The starting design is a helical minibinder of 78 residues, set against egg-white cystatin, a cysteine protease inhibitor. All structures and outcomes described here come from computer prediction, and none has been tested in the laboratory.

Target sequence: EEGEGKLPGFPRPMNPNDPGVRRAARFGVYRYNNSSNDIFLFKESRITKAMVQVVRGLKYMLNVEIGRTVCDKRGHSNLDSCDFQKKKKLCYFEVWTIPWLQRVQVLLALCH

Starting binder sequence: DIEQLLYEIFKELGITEEELEKLAEIEDFTDKLYNAVEKYLEAKEEENGEDGSEVEIQFVREAREIVREYKEKLEKEQ

Co-folded model of the target and the binder:
């Protein structure tokens, strides 16, 4: 608890609706789609928990429900316009950003 | 939104991409900027998730002064 002053950041809860949280979740989704064998794209449907930590950048730790969409992976569809099908997956993403360098790295994407 | 707020500060002060990379290498600059981000996150947590314009205004004011200070220092080192 003696952590005031110049200590490295603690993981802190963040509103799942925060635009930065939603952007981080979308990068996790891109990572999932890139490695998935499904012919349809998945999209984030609900962010159930978000934590953020300052670690020479911002590290987002997200619990995200993703859903299969009607958009084919081989199309050039805007994911935002893709309607959901019924299939869902529960994922945990860790996404690290350095906002002033416009750098993003998905550190972990675990979906089941 | 930290990323958007920082982007607008850099744009306002005319920070080039090259200058930004140089600023990012200055340990004092990054320490101060991360501290400002931490204070913002702390204040946002106390608001229970709703964005308050006062929290964002405080962050922008503090971050802008940090960026201005170190841009001036960088220019003197040339």
């Amino acid at each position: 608890e003696e952590g005031e002053g110049k200590l490295p950041g603690f993981p802190r809860p963040m509103n799942p609706n925060d635009p930065g949280v939603r952007r981080a979740a979308r990068f996790g989704v891109y990572r999932y789609n890139n490695s998935s064998n499904d012919i349809f794209l998945f999209k984030e449907s609900r962010i159930t928990k978000a934590m953020v930590q300052v670690v020479r950048g911002l590290k987002y730790m997200l619990n995200v429900e993703i859903g299969r969409t009607v958009c084919d992976k081989r199309g050039h569809s805007n994911l935002d316009s893709c309607d959901f099908q019924k299939k869902k997956k529960l994922c945990y993403f860790e996404v690290w950003t350095i906002p002033w360098l416009q750098r993003v790295q998905v550190l972990l994407a675990l979906c089941h | 939104d930290i990323e958007q707020l920082l982007y607008e500060i850099f744009k306002e002060l005319g920070i080039t991409e090259e200058e930004l990379e140089k600023l990012a290498e200055i340990e004092d600059f990054t320490d101060k900027l991360y501290n400002a981000v931490e204070k913002y996150l702390e204040a946002k947590e106390e608001e229970n998730g709703e964005d308050g314009s006062e929290v964002e205004i405080q962050f922008v004011r503090e971050a802008r002064e940090i960026v201005r200070e170190y841009k001036e220092k960088l220019e003197k080192e040339q």

The binder lies against the target mainly through its first and third helices. Its Leu6, Phe10, Leu20, Leu33 and Tyr34 gather around Trp100, on a target loop, and Tyr34 also hydrogen bonds to the backbone of the target's Arg56 and Gly57. On one flank, the binder's Asp1 and Glu3 form salt bridges with the target's Arg23. On the other, its Glu38, Glu42 and Glu45 pair with the target's Arg12.

Round 1 makes the edits Leu6→Ala/Phe10→Leu in the binder's first helix, and computed binding is essentially unchanged. Leu6 rests against the target's Pro99 and Trp100, which the small alanine only grazes, while leucine at position 10 keeps the phenylalanine's contact with Trp100. This face of the helix seems to tolerate smaller hydrophobic groups. The starting design remains the current lead.

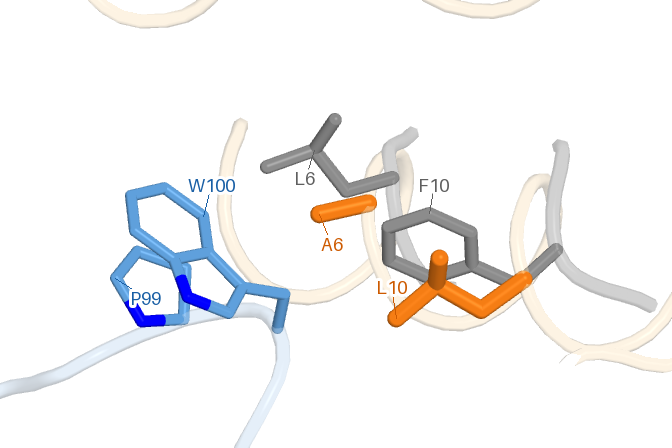
Leu6→Ala/Phe10→Leu beside the target's Pro99 and Trp100, with old side chains in gray, new ones in orange and target residues in blue. The close-ups each come from a single predicted structure, whose polar contacts are dashed; the text goes by what most predictions agree on, which may be fewer bonds.

Round 2 tries Asp1→Glu, which is inferior by the score. At the binder's N-terminus, aspartate touches the target's Pro19 and pairs with Arg23. Glutamate keeps the charge and adds a methylene group, yet the variant cannot be placed on the target with confidence. The shorter side chain may suit this spot better, but there are no reliable new contacts to confirm it. Asp1 stays.

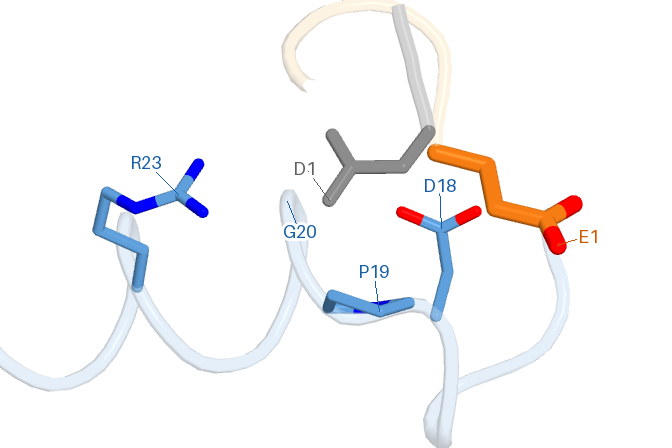
Asp1→Glu near the target's Pro19, Gly20 and Arg23.

With Asp31→Leu/Leu41→Ile in round 3, computed binding goes down. Both positions lie in the binder's third helix, where Asp31 has no consistent partner and Leu41 leans on the target's Val52. One edit removes a charge, and the other brings in a β-branched residue, generally less comfortable in a helix. The variant's pose is uncertain and either edit could be responsible, so neither is kept.

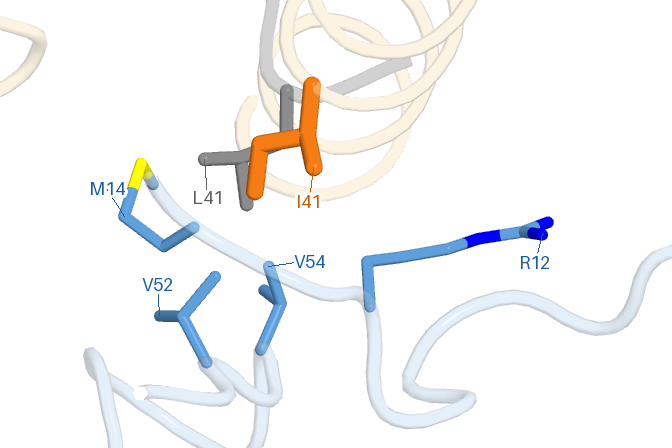
Leu41→Ile with the target's Arg12, Met14, Val52 and Val54.

In round 4, Glu42→Asp scores about level with the current lead. The shorter acid, on the third helix, keeps the salt bridge to the target's Arg12 and adds one to its Lys6, while the binder's Glu45 loses its bridge to Arg12. The binder's Ala24 and Glu38 also pick up contacts with the target's Leu101 and Val54, respectively. The charges appear to exchange partners without net benefit, and Glu42 is retained.

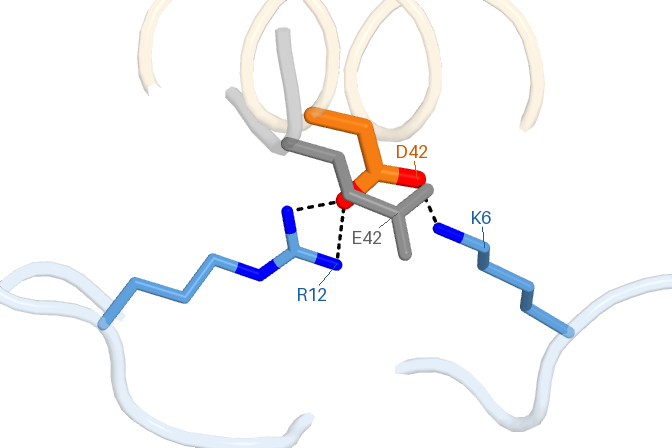
Glu42→Asp with the target's Lys6 and Arg12.

Round 5 introduces Leu20→Lys in the second helix, and the variant is superior by the score. Leucine sits against the target's Trp100, whereas lysine only brushes Trp100 and Leu101, and the binder's Ala24 now meets Leu101. A flexible side chain with a water-loving tip may suit the rim of this hydrophobic patch. The contacts explain little, however, since the same Ala24 contact brought no gain in round 4. This design becomes the current lead.

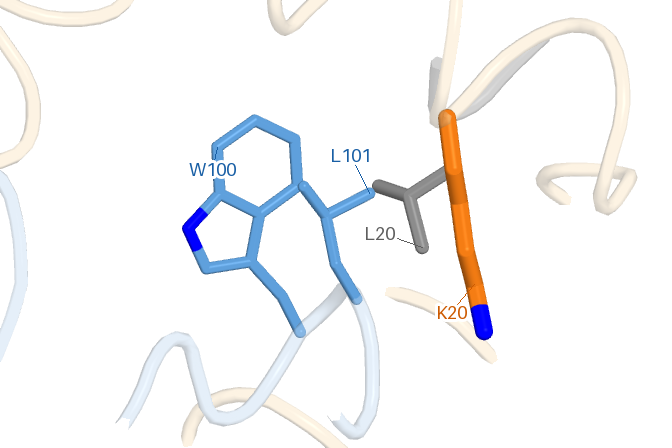
Leu20→Lys next to the target's Trp100 and Leu101.

Leu6→Trp follows in round 6, and computed binding goes down. In the current lead, Leu6 makes only glancing contact with the target's Pro99. Tryptophan lies against both Pro99 and Trp100, but the binder's Ile2 loses the target's Leu58 and its Ala24 loses Leu101. Given that alanine was tolerated here in round 1, the likely trouble is bulk, with the large ring displacing other parts of the interface. The edit is dropped.

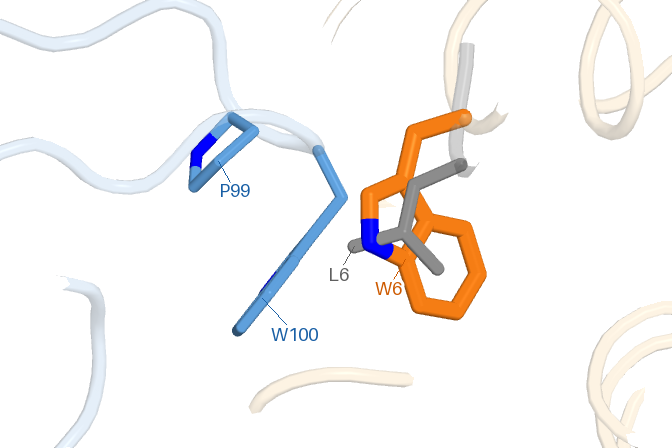
Leu6→Trp beside the target's Pro99 and Trp100.

Round 7 combines Glu3→Tyr/Glu45→Met and proves inferior by the score. Tyrosine, in the first helix, touches the target's Arg23, Pro99 and Gln102, but cannot form the glutamate's salt bridge with Arg23. Methionine, in the third, lies along the target's Arg12 and Pro13 and likewise gives up a salt bridge, to Arg12. Neutral contact seems a poor substitute for charge pairing, though the two losses cannot be weighed separately. Both glutamates stay.

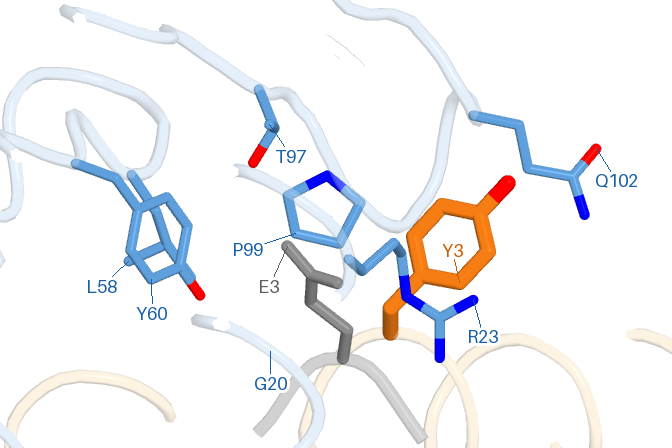
Glu3→Tyr among the target's Arg23, Tyr60, Pro99 and Gln102.

For Tyr34→Phe/Leu41→Val in round 8, computed binding goes down. Phenylalanine keeps the tyrosine's contacts with the target's Val54, Arg56 and Gly57 and adds Trp100. Valine still reaches the target's Val52 and also touches Arg12. The contacts offer no clear cause, though the missing hydroxyl or valine's weak preference for helices could matter. The current lead is unchanged.

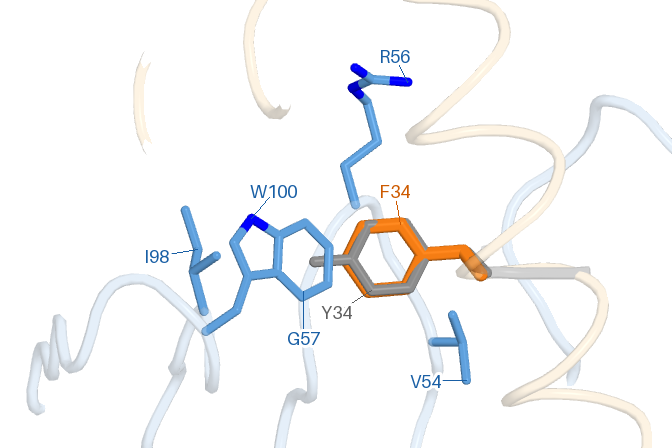
Tyr34→Phe with the target's Val54, Arg56, Gly57 and Trp100.

Round 9 brings Ile2→Thr/Tyr34→Lys, which is far inferior by the score. Ile2 normally meets the target's Leu58, and Tyr34 covers its Val54, Arg56 and Gly57; with both replaced, no dependable binding arrangement emerges. Threonine weakens a hydrophobic contact, and lysine would put a positive charge near Arg56. Either could do harm, and both are discarded.

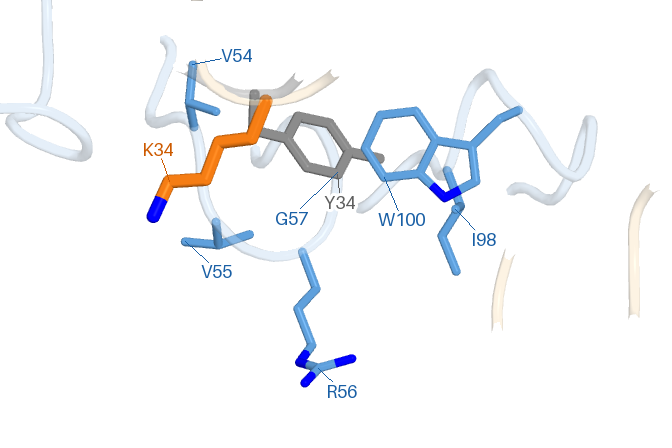
Tyr34→Lys near the target's Val54, Arg56, Gly57 and Trp100.

In round 10, Lys20→Met sends computed binding down. Methionine settles against the target's Leu101 more fully than lysine does, but the binder's Ala24 loses that residue, and the target's Leu58 passes from the binder's Ile2 to its Glu3. Leucine and methionine both trail lysine here, which suggests that a hydrophobic side chain is not what this position needs. Lys20 remains.

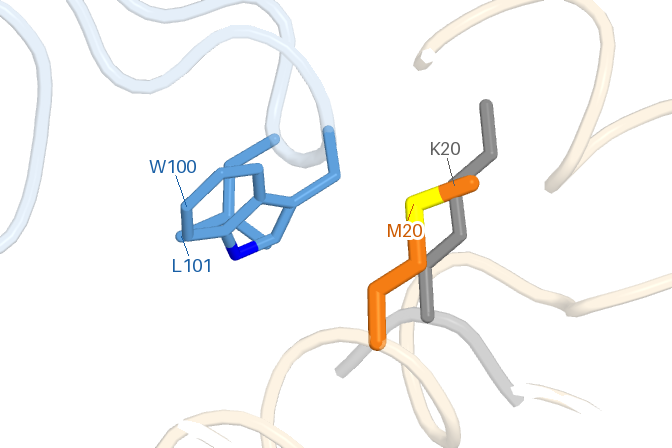
Lys20→Met next to the target's Trp100 and Leu101.

Round 11 tests Phe29→Met, and the score hardly moves. Phe29, in the third helix, touches the target's Trp100 in the current lead, while methionine makes no lasting contact with the target. The ring's contact apparently contributes little in this setting. The current lead keeps its phenylalanine.

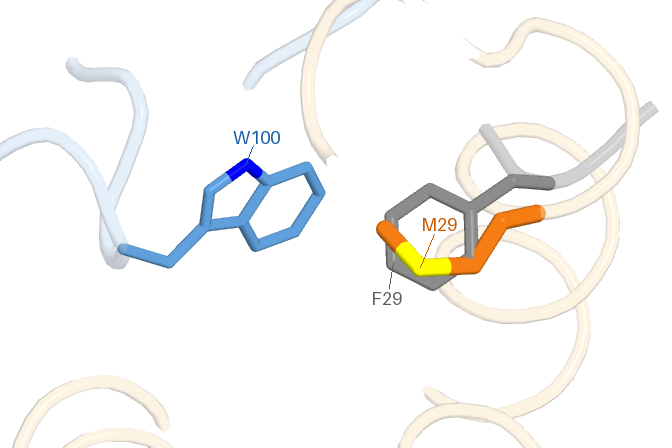
Phe29→Met near the target's Trp100.

At the same position, round 12 makes Phe29→Tyr, which is inferior by the score. Tyrosine only skims the target's Trp100, and the binder's Ile2 gains a contact with the target's Pro99. Looser contact with Trp100 is an unlikely explanation, because methionine lost it at no cost. The added hydroxyl may instead lack a hydrogen-bonding partner in this arrangement. The edit is not adopted.

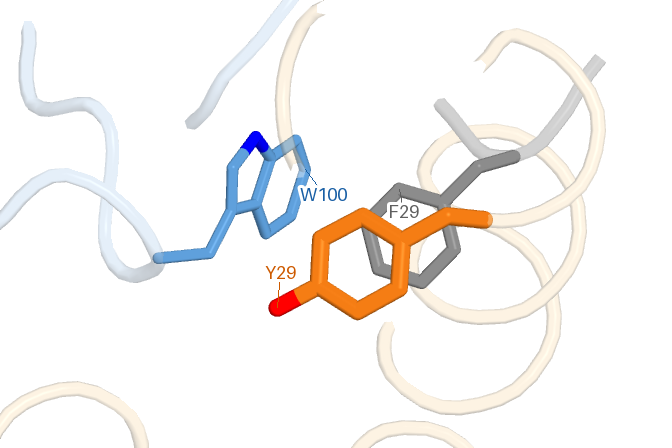
Phe29→Tyr near the target's Trp100.

Computed binding goes down with Glu21→Leu/Glu38→Leu in round 13. Glu21, in the second helix, gives up a salt bridge with the target's Arg103 for a slight touch on Leu101. Glu38 trades its bridge with the target's Arg12 for hydrophobic contact with Val54. The binder's Glu42 pairs with Arg12 instead, and its Ala24 loses Leu101. As in round 7, removing acids that face arginines seems costly, though neither edit is tested alone. Both are left behind.

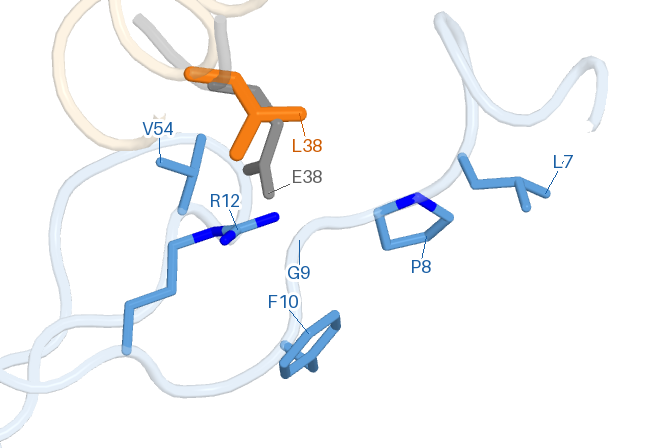
Glu38→Leu with the target's Pro8, Gly9, Arg12 and Val54.

Round 14 pairs Lys20→Arg/Glu38→Phe, and the result is far inferior by the score. Arginine keeps the positive charge beside the target's Trp100 and Leu101 but has a broader tip, and phenylalanine removes an acid that pairs with the target's Arg12. The variant has no trustworthy pose. Losing Glu38 is a plausible cause in view of round 13, but the arginine cannot be cleared. The current lead stands.

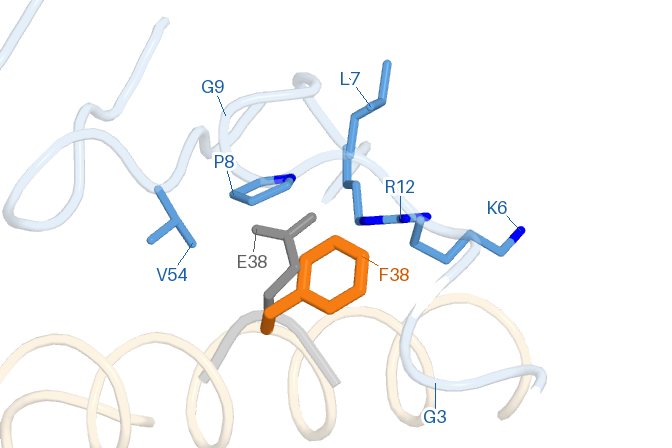
Glu38→Phe with the target's Pro8, Gly9, Arg12 and Val54.

In round 15, with Lys20→Phe/Glu42→Gln, computed binding goes down sharply. A rigid ring replaces the lysine at the edge of the target's Trp100 and Leu101, and a neutral amide replaces the acid lying against its Arg12. The variant's placement is again uncertain. The result fits the earlier showing of hydrophobic residues at position 20, but the lost negative charge could also account for it. Neither edit is carried forward.

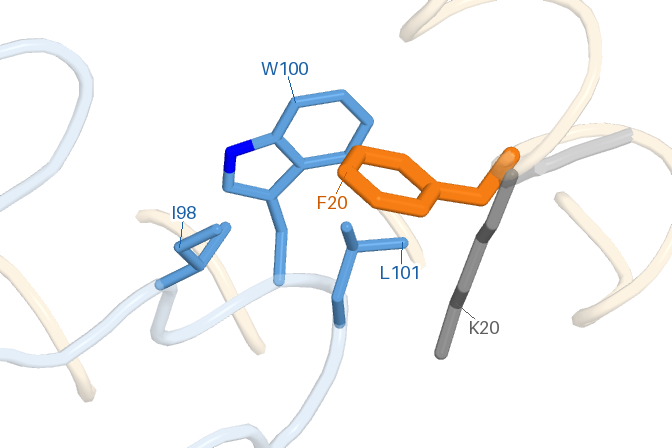
Lys20→Phe near the target's Ile98, Trp100 and Leu101, with the variant overlaid on the earlier design's pose.

Round 16 takes Tyr34→Phe on its own, and computed binding holds roughly steady. As before, phenylalanine preserves the contacts with the target's Val54, Arg56 and Gly57 and adds Trp100. The hydroxyl therefore looks dispensable, and the decline in round 8 points to Leu41→Val, alone or in combination. The current lead does not change.

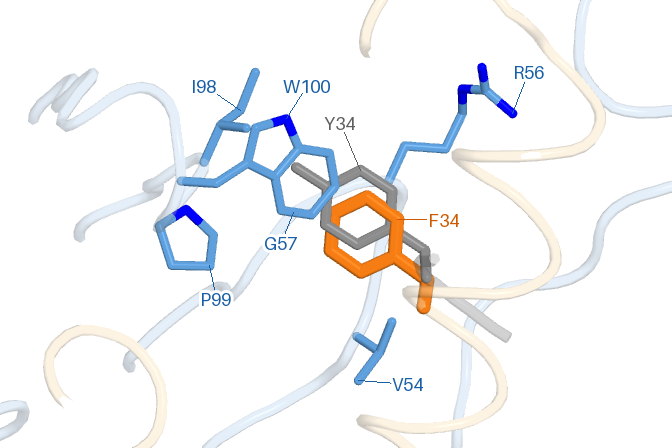
Tyr34→Phe among the target's Val54, Arg56, Gly57, Pro99 and Trp100.

Round 17 applies Phe10→Val/Tyr34→Ala, and this variant is superior by the score. Valine maintains contact with the target's Trp100, while alanine only lightly meets Val54, Arg56 and Trp100. The binder's Glu3, Tyr7 and Lys20 gain contacts with the target's Leu58, Gln102 and Leu101, respectively. Meanwhile its Ile2 leaves Leu58, Leu41 leaves Val52, and Glu21 loses the bridge to Arg103. Removing two large rings may let the helices settle differently around Trp100, though the credit cannot be divided. Both edits enter the current lead.

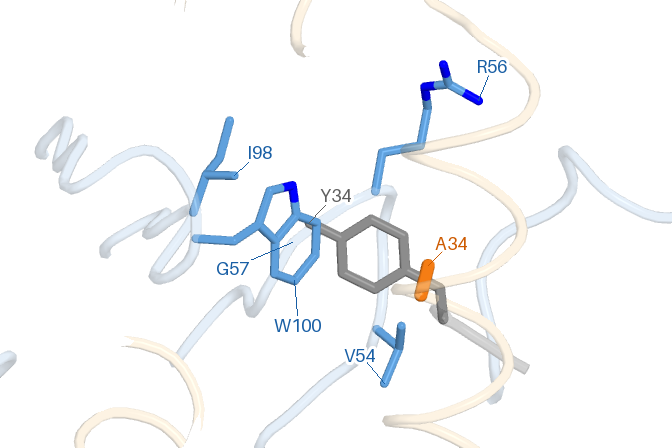
Tyr34→Ala with the target's Val54, Arg56, Gly57 and Trp100.

With Phe29→Tyr/Ser53→Glu in round 18, computed binding goes up. Where phenylalanine simply touched the target's Trp100, tyrosine hydrogen bonds to its backbone and lies against both Trp100 and Leu101. The binder's Thr30 gains a hydrogen bond to Trp100, and its Lys20 shifts from Leu101 to the target's Gln102. Position 53, in the fourth helix, has no consistent target contact before or after.

The same tyrosine lowered the score in round 12, so the smaller residues now at positions 10 and 34 may allow it to reach a partner. An indirect contribution from Glu53 cannot be excluded. Both edits are kept.

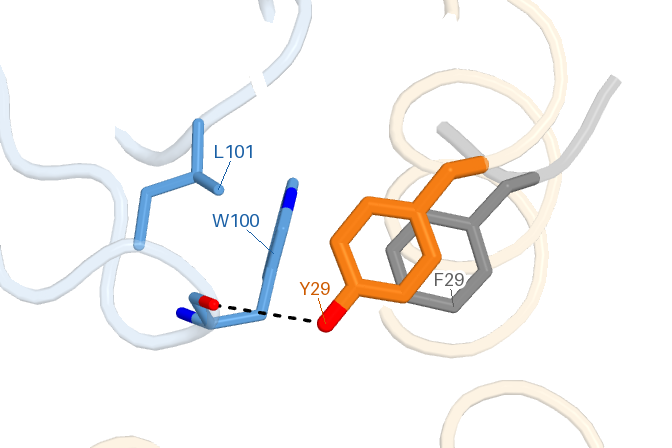
Phe29→Tyr beside the target's Trp100 and Leu101.

This design is the best of the series, far superior to the start by the score and with a confidently predicted interface. It carries Phe10→Val/Leu20→Lys/Phe29→Tyr/Tyr34→Ala/Ser53→Glu.

Final binder sequence: DIEQLLYEIVKELGITEEEKEKLAEIEDYTDKLANAVEKYLEAKEEENGEDGEEVEIQFVREAREIVREYKEKLEKEQ

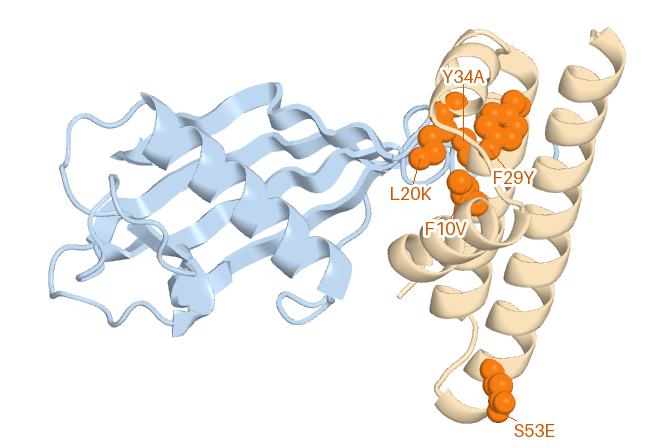
The whole final complex, with the target in pale blue, the binder in pale orange and the side chains that differ from the start as orange spheres.

The predictions favor a binder that surrounds the target's Trp100 without crowding it. Modest nonpolar side chains at binder positions 6, 10, 33 and 34 line that site, and Ala24 meets the target's Leu101. With this lining in place, Tyr29 and Thr30 supply hydrogen bonds to Trp100. At the rim, position 20 does best as lysine, which in the final model hydrogen bonds to the target's Gln102.

Around this center, the predictions favor acids facing the target's basic residues. The binder's Asp1 and Glu3 pair with Arg23, Asp31 with Arg56, and Glu38, Glu42 and Glu45 with Arg12, with Glu45 also reaching Lys6. The computed results argue against tryptophan at binder position 6, hydrophobic residues at 20 and even a lengthening of Asp1. Less firmly, because the evidence comes from paired edits, they also discourage β-branched residues at 41, lysine at 34 and neutral replacements for the acids that face the target's arginines.